Reshaping a Minibinder Against a PAS Domain

A tryptophan on a β-strand, offering its broad indole ring to a partner, was the most distinctive residue of the site. Around it lay aliphatic side chains and several charged ones. The target was a PAS domain-containing protein from an Acidobacteriota bacterium, and the binder was a helical miniprotein of 87 residues.

Target sequence: MMPSPSYVAREQERPENYRRFLFSAVPMWIFDRKTLEILEVNDAATETYGYSRTEFLKMTILDFRPSEDIPKVLQSALGAPGSRPSEPVWRHQKKDGTVFPAKVVSWELTFDGHQAALVLAEAVRAASAQNWPGT

Starting binder sequence: PIVDEFEEFLRRRGIDPDGVDTEDELVRAVADFVEDYQRGHPLEQYQPIDLITETIRQFLERHGIDLDAVEPFLLVARVLAELRRRQ

Here is the predicted structure of the unmutated complex.
Amino acid sequence: MMPSPSYVAREQERPENYRRFLFSAVPMWIFDRKTLEILEVNDAATETYGYSRTEFLKMTILDFRPSEDIPKVLQSALGAPGSRPSEPVWRHQKKDGTVFPAKVVSWELTFDGHQAALVLAEAVRAASAQNWPGT
Amino acid sequence: PIVDEFEEFLRRRGIDPDGVDTEDELVRAVADFVEDYQRGHPLEQYQPIDLITETIRQFLERHGIDLDAVEPFLLVARVLAELRRRQ
């Protein structure tokens, strides 16, 4: 029963929400669910991961992961929406090569005509990588 | 569901769940709840973002809050930022 309306519309349709996305302190991005291409990214994500906005917009969600994790990320990204209770802790990789554990949550939305997903990411402690138990 | 624990937490603090009707109040209330939950479950290794997300989602759904007026992901981001500020 998660709502799926266009929470992050084009800047012209919902300019206040776009600015709140852009300047939020939490890393966020929007990606196309068919191509996995990054459609939008906020300032916190560029600061945390070390890629510029221009660089992110040429990437897919596969590009900031260790290469050995890509098959698992791809399987997760292509799974049916809402069929997973929660995402595992992923390894994310910064432009400088630093690898860190991250937990994400995502919402499906329509963004600029794309079937997309908005993702929030939080760096976590590797030794405590567990999902919230109440399902 | 987690929203039951959240609303019980609010009632124990003298807060009517139906009276939480601003974004600022909800952000503060959820942040307080997450801190209290962690104190009550010190051995659990959970990620706050999951707890925050489900608490907000279930609360908004239960109370029929207009999602066009309040974007759930922005609330989640605000709670995460607030918890980080408290550390």

All structures and outcomes described here were computed predictions, and no affinity was measured. At the start, the binder's third helix lay against target Lys103, Val105 and Trp107, while its fourth met Trp107, Leu118, Leu120, Arg20 and Val26. Each design was made from, and compared with, the best one so far, called the parent.

The first design combined Val70→Leu/Ala81→Glu in the binder's fourth helix. Val70 had no lasting contact, and Ala81 only grazed target Ala25. The predicted effect was positive, and both changes were kept. Leu70 rested against target Asn17, while Glu81 hydrogen-bonded to target Ser24 and the backbone of Ala25. The longer side chains probably bridged gaps, although neither could be credited alone.

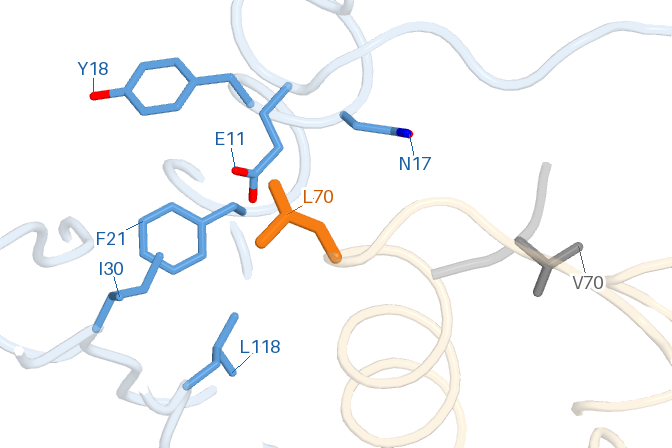
Val70→Leu near target Asn17, Phe21 and Leu118, with the old side chain gray, the new one orange and target residues blue. In every panel, a dashed line is a polar contact in that particular model; only those that persist from model to model count as bonds in the text.

Phe73→Asn replaced a fourth-helix ring that lay against target Ser106, Trp107, Leu118 and Leu120. This design underperformed in silico. Asn73 kept most of those neighbors and hydrogen-bonded to the backbone of Leu118, but that bond may not have repaid the cost of removing an amide from water.

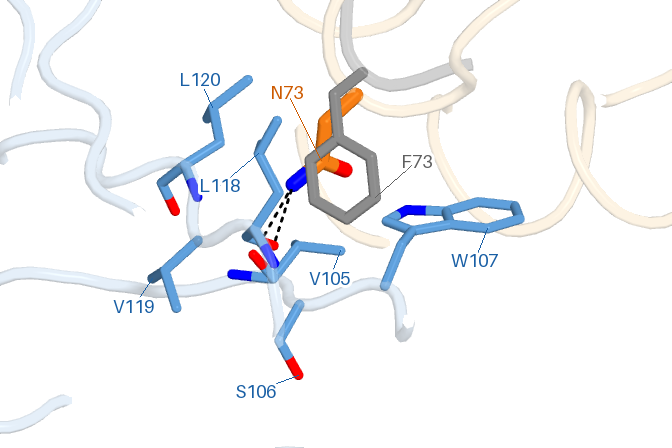
Phe73→Asn among target Trp107, Leu118 and Leu120.

In the third helix, Asp50→Asn altered the residue that formed a salt bridge with target Lys103. Predicted binding was weaker. Asn50 still touched the lysine but could not pair with its charge. Since the two side chains are nearly the same size, charge was the likely cause.

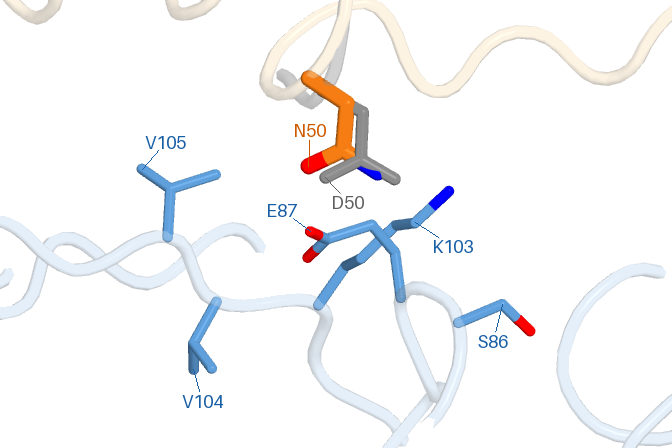
Asp50→Asn beside target Lys103 and Val105.

Leu70→Gln put an amide in place of the leucine resting on target Asn17. The prediction was essentially unchanged, and leucine stayed. Gln70 found no stable partner, suggesting that the leucine's contact contributed little in this parent.

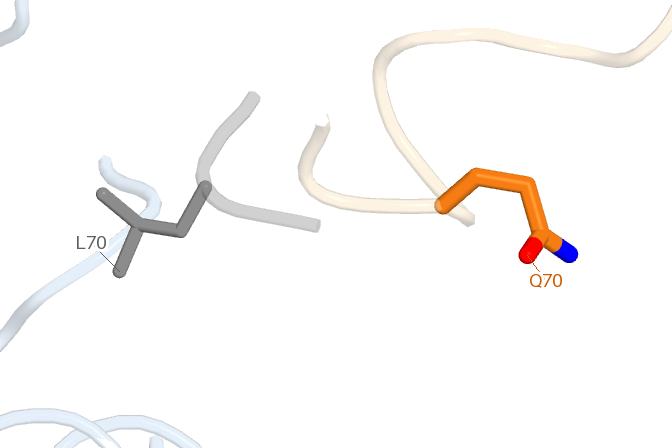
Leu70→Gln, with no target residue near enough to be drawn.

Farther along the fourth helix, Leu80→Arg exchanged a side chain that touched target Val26. The predicted effect was neutral, and the parent was retained. Arg80 formed a salt bridge with target Glu122 instead, apparently trading one interaction for another of similar worth.

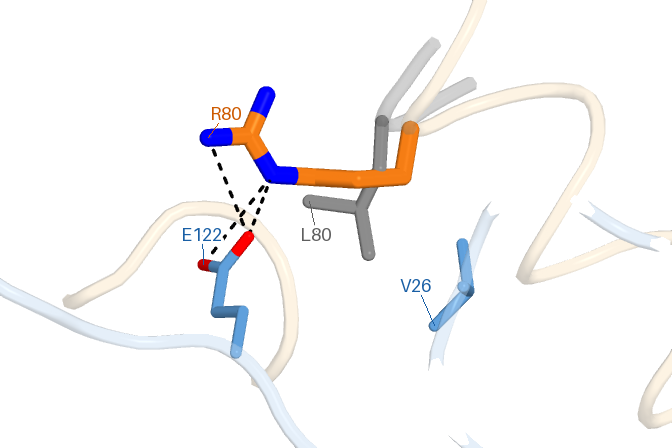
Leu80→Arg with target Val26 and Glu122.

Phe73→Ile/Leu74→Glu altered both the ring beside target Trp107 and Leu118 and the leucine lying against target Asn17, Arg20 and Phe21. The pair was predicted to impair binding severely. Ile73 remained on the strands, while Glu74 formed a salt bridge with Arg20 but left Asn17 and Phe21. The ion pair may have been a poor substitute for leucine's packing, though the isoleucine could also have contributed.

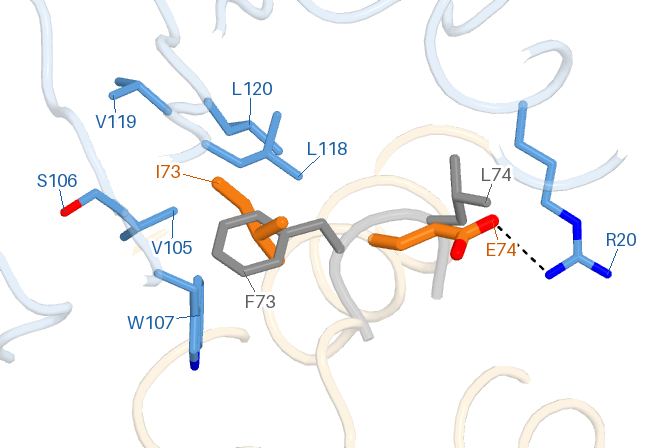
Phe73→Ile/Leu74→Glu with target Arg20, Trp107, Leu118 and Leu120.

Leu74→Arg changed only the leucine that met target Asn17, Arg20 and Phe21. Predicted binding was far weaker. The binder could not be placed reliably, so no new contacts could be assigned. Repulsion from Arg20 was plausible, but the poor showing of designs with either charge here pointed toward a need for a nonpolar side chain.

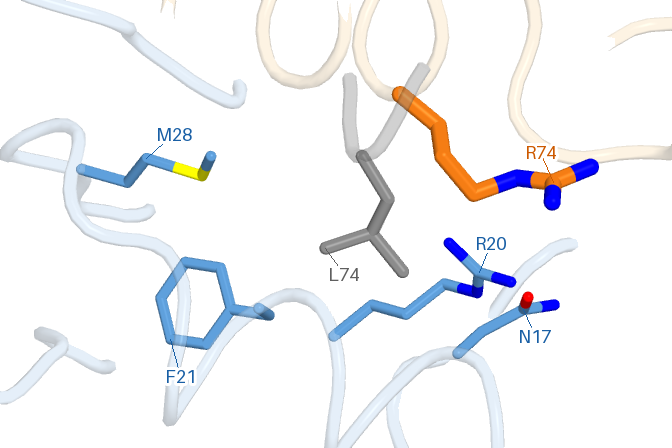
Leu74→Arg near target Asn17, Arg20 and Phe21.

Early in the fourth helix, Pro72→Ile replaced a proline in contact with target Trp107. The change was predicted to boost binding and entered the parent. Ile72 also lay on the indole, but the binder shifted, bringing its Leu70 onto target Phe21 in place of Leu74 and its Glu71 into a hydrogen bond with target Asn17. A branched side chain and a less constrained backbone may have allowed a better fit.

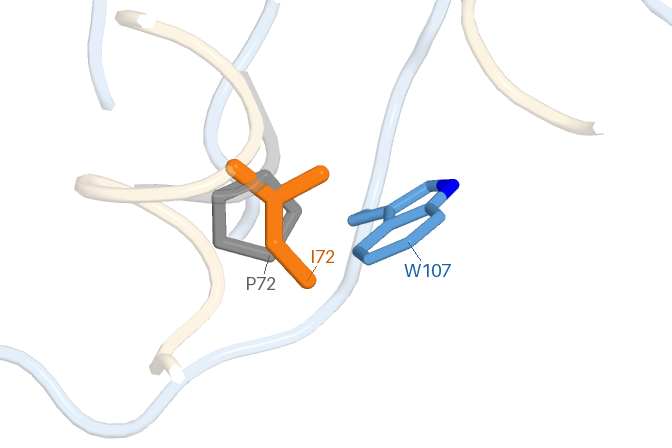
Pro72→Ile against target Trp107.

Glu81→Asp shortened the side chain that hydrogen-bonded to target Ser24 and Ala25. The predicted effect was negative. Asp81 touched Ala25 but made neither bond. With the charge preserved, the loss probably reflected shorter reach toward this loop.

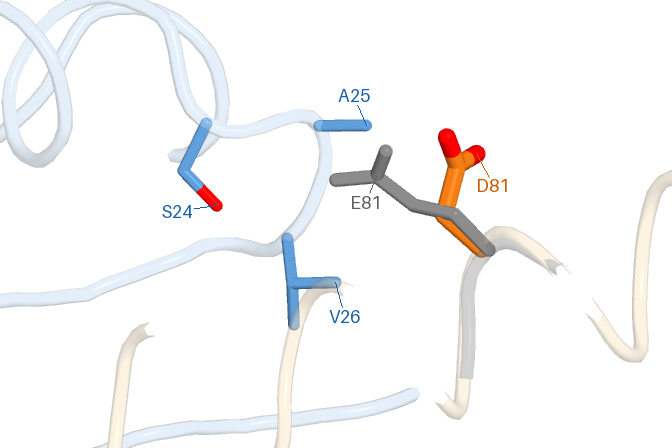
Glu81→Asp beside target Ser24, Ala25 and Val26.

Next came Phe73→Tyr/Leu80→Ile. The phenylalanine now spanned target residues 105 to 107 and 118 to 120, and the leucine touched target Val26. The design underperformed its parent in silico. Tyr73 added a hydrogen bond to the backbone of target Ser106, and Ile80 stayed on Val26. Either burial of the hydroxyl or the lower helix propensity of isoleucine might have been responsible.

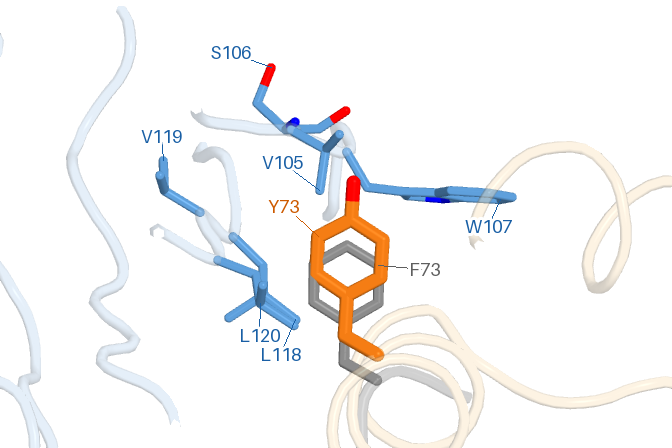
Phe73→Tyr among target Ser106, Trp107 and Leu118.

Asp66→Glu/Glu81→Ser involved a binder loop residue that brushed target Tyr7 and the glutamate bonded to target Ser24 and Ala25. Together they were predicted to diminish binding. Glu66 held no lasting contact, and Ser81 scarcely reached Ala25 and Val26. This again fitted a need for length at position 81, without excluding a cost at 66.

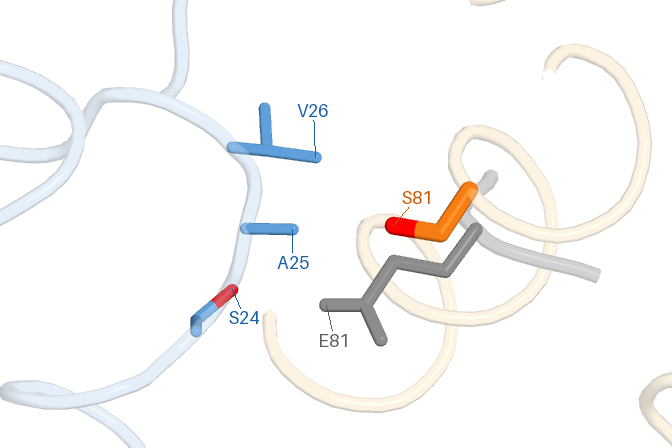
Glu81→Ser with target Ser24, Ala25 and Val26.

Ile72→Leu substituted an isomer for the residue on target Trp107. Predicted binding was weaker. Leu72 touched the same ring, so the contacts offered no explanation; the position of the branch perhaps affected the fit.

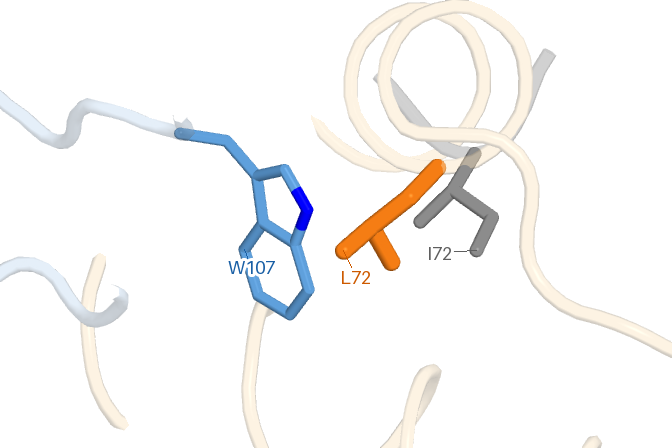
Ile72→Leu against target Trp107.

In the third helix, Ile49→Val trimmed a side chain that met target Lys103, Val105 and Leu120. The design matched its parent in silico and was not adopted. Val49 lost Leu120, while binder Leu80 and Arg84 engaged target Glu122, possibly in compensation.

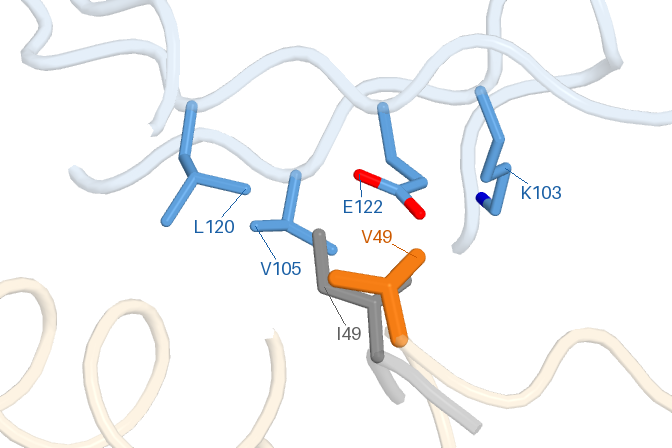
Ile49→Val near target Lys103, Val105 and Leu120.

Glu71→Ile replaced a fourth-helix carboxylate that hydrogen-bonded to target Asn17 and the backbone of Ala9. It was predicted to impair binding. Ile71 lay against target Glu11 and Asn17, but a hydrocarbon side chain cannot form hydrogen bonds and probably suited this polar edge less well.

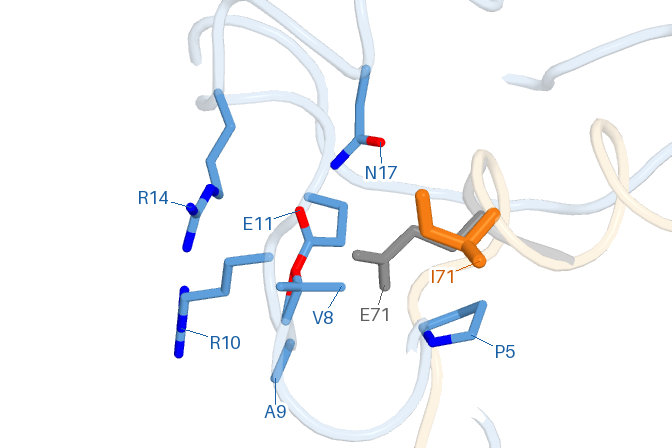
Glu71→Ile near target Ala9, Glu11, Arg14 and Asn17.

Glu23→Lys/Asp68→Ala reversed a second-helix charge paired with target Arg20 and removed a loop carboxylate that had no regular partner. The predicted effect was negative. Neither new residue held the target, and binder Glu71 lost its bond to target Asn17. The broken salt bridge was the likeliest cause, although the changes were not tested separately.

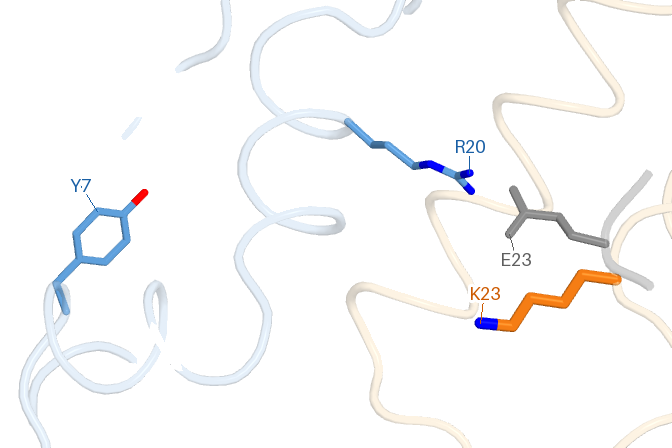
Glu23→Lys with target Tyr7 and Arg20.

Near the end of the fourth helix, Arg84→Ser removed a long side chain that only skimmed target Ala25, Val26 and Glu122. This design underperformed in silico. Ser84 made no persistent contact, and the binder shifted. Such light contacts hardly explained the result, though attraction to Glu122 may have helped orient the helix.

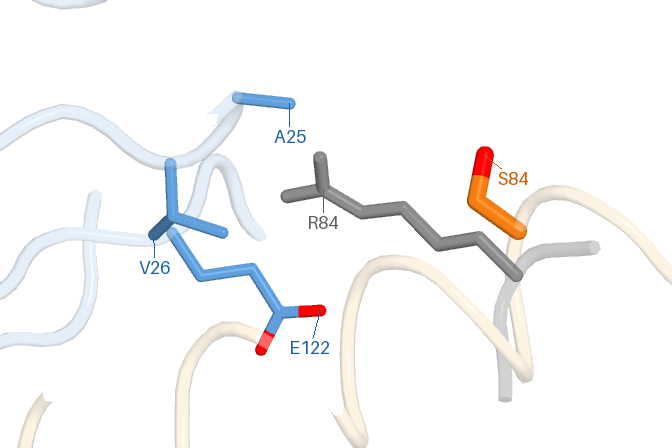
Arg84→Ser near target Ala25, Val26 and Glu122.

Phe73→Ala cut back to a methyl group the ring covering the target strands around Trp107 and Leu118. The design outperformed the parent in silico and replaced it. Ala73 still touched both residues, and the binder resettled, with its Val76 gaining target Trp107 as Arg57 left it, and its Gln47 reaching target Val124. A small, helix-favoring residue probably let the helix seat better without burying a polar group, as asparagine may have done.

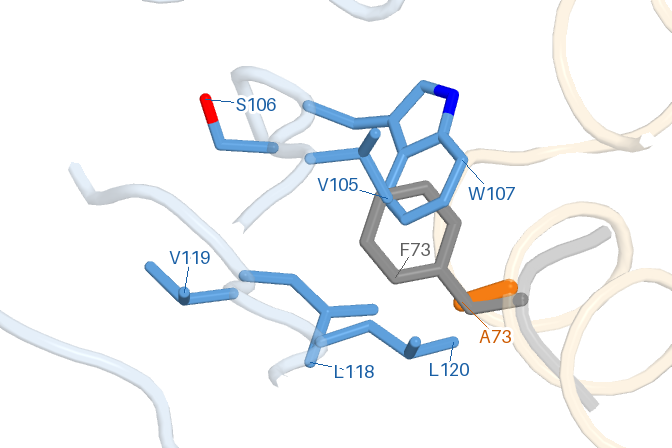
Phe73→Ala among target Trp107, Leu118 and Leu120.

Glu81→Met placed a long, uncharged side chain where glutamate had bonded to target Ser24 and Ala25. Predicted binding was about the same, and glutamate stayed. Met81 lay against Ala25 and Val26 without those hydrogen bonds, suggesting that reach mattered more than charge.

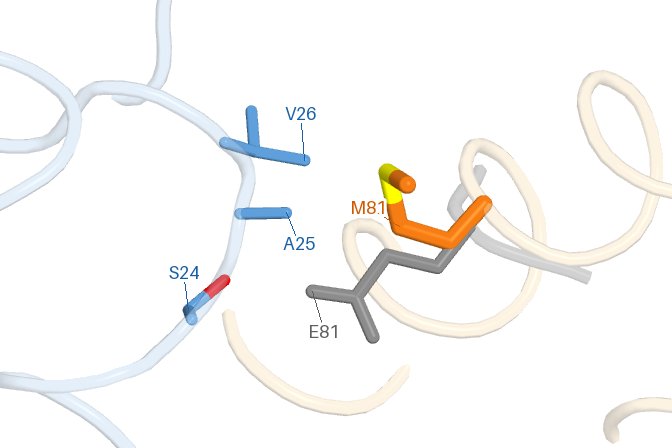
Glu81→Met beside target Ser24, Ala25 and Val26.

The best design overall carried Val70→Leu/Pro72→Ile/Phe73→Ala/Ala81→Glu. Its predicted binding was far stronger than that of the starting design, and its interface was modelled with confidence.

Final binder sequence: PIVDEFEEFLRRRGIDPDGVDTEDELVRAVADFVEDYQRGHPLEQYQPIDLITETIRQFLERHGIDLDALEIALLVARVLEELRRRQ

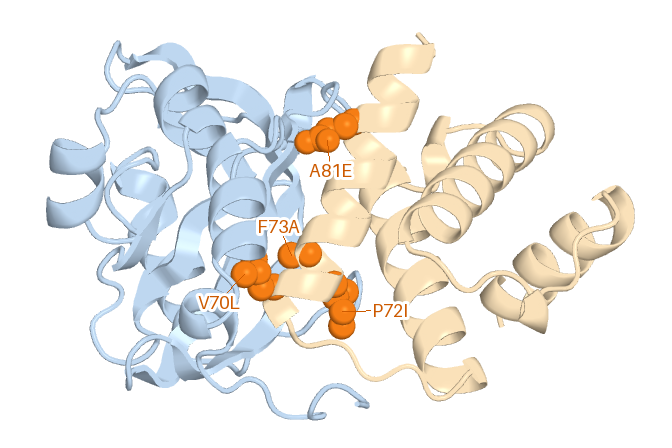
The final complex, with the target pale blue, the binder pale orange and side chains that differ from the start as orange spheres.

The predictions favored a binder whose fourth helix presented a closely fitted nonpolar face to the target. Beside target Trp107, this meant isoleucine rather than proline or leucine at binder position 72, and alanine at 73, supported by Val76. Leucine was preferred at 74, against target Asn17 and Arg20, and position 81 called for a side chain long enough to lie along the target loop at Ala25, whether glutamate or methionine.

Around this core, the predictions favored acidic binder residues facing the target's basic ones: Asp50 at Lys103 and, less certainly, Glu23 at Arg20 and Glu71 near Arg14. Binder Arg84 was worth retaining, whereas positions 49, 70 and 80 tolerated valine, glutamine and arginine, respectively. The features to avoid were bulk or polarity at 73, charge at 74, short side chains at 81 and loss of the surrounding carboxylates.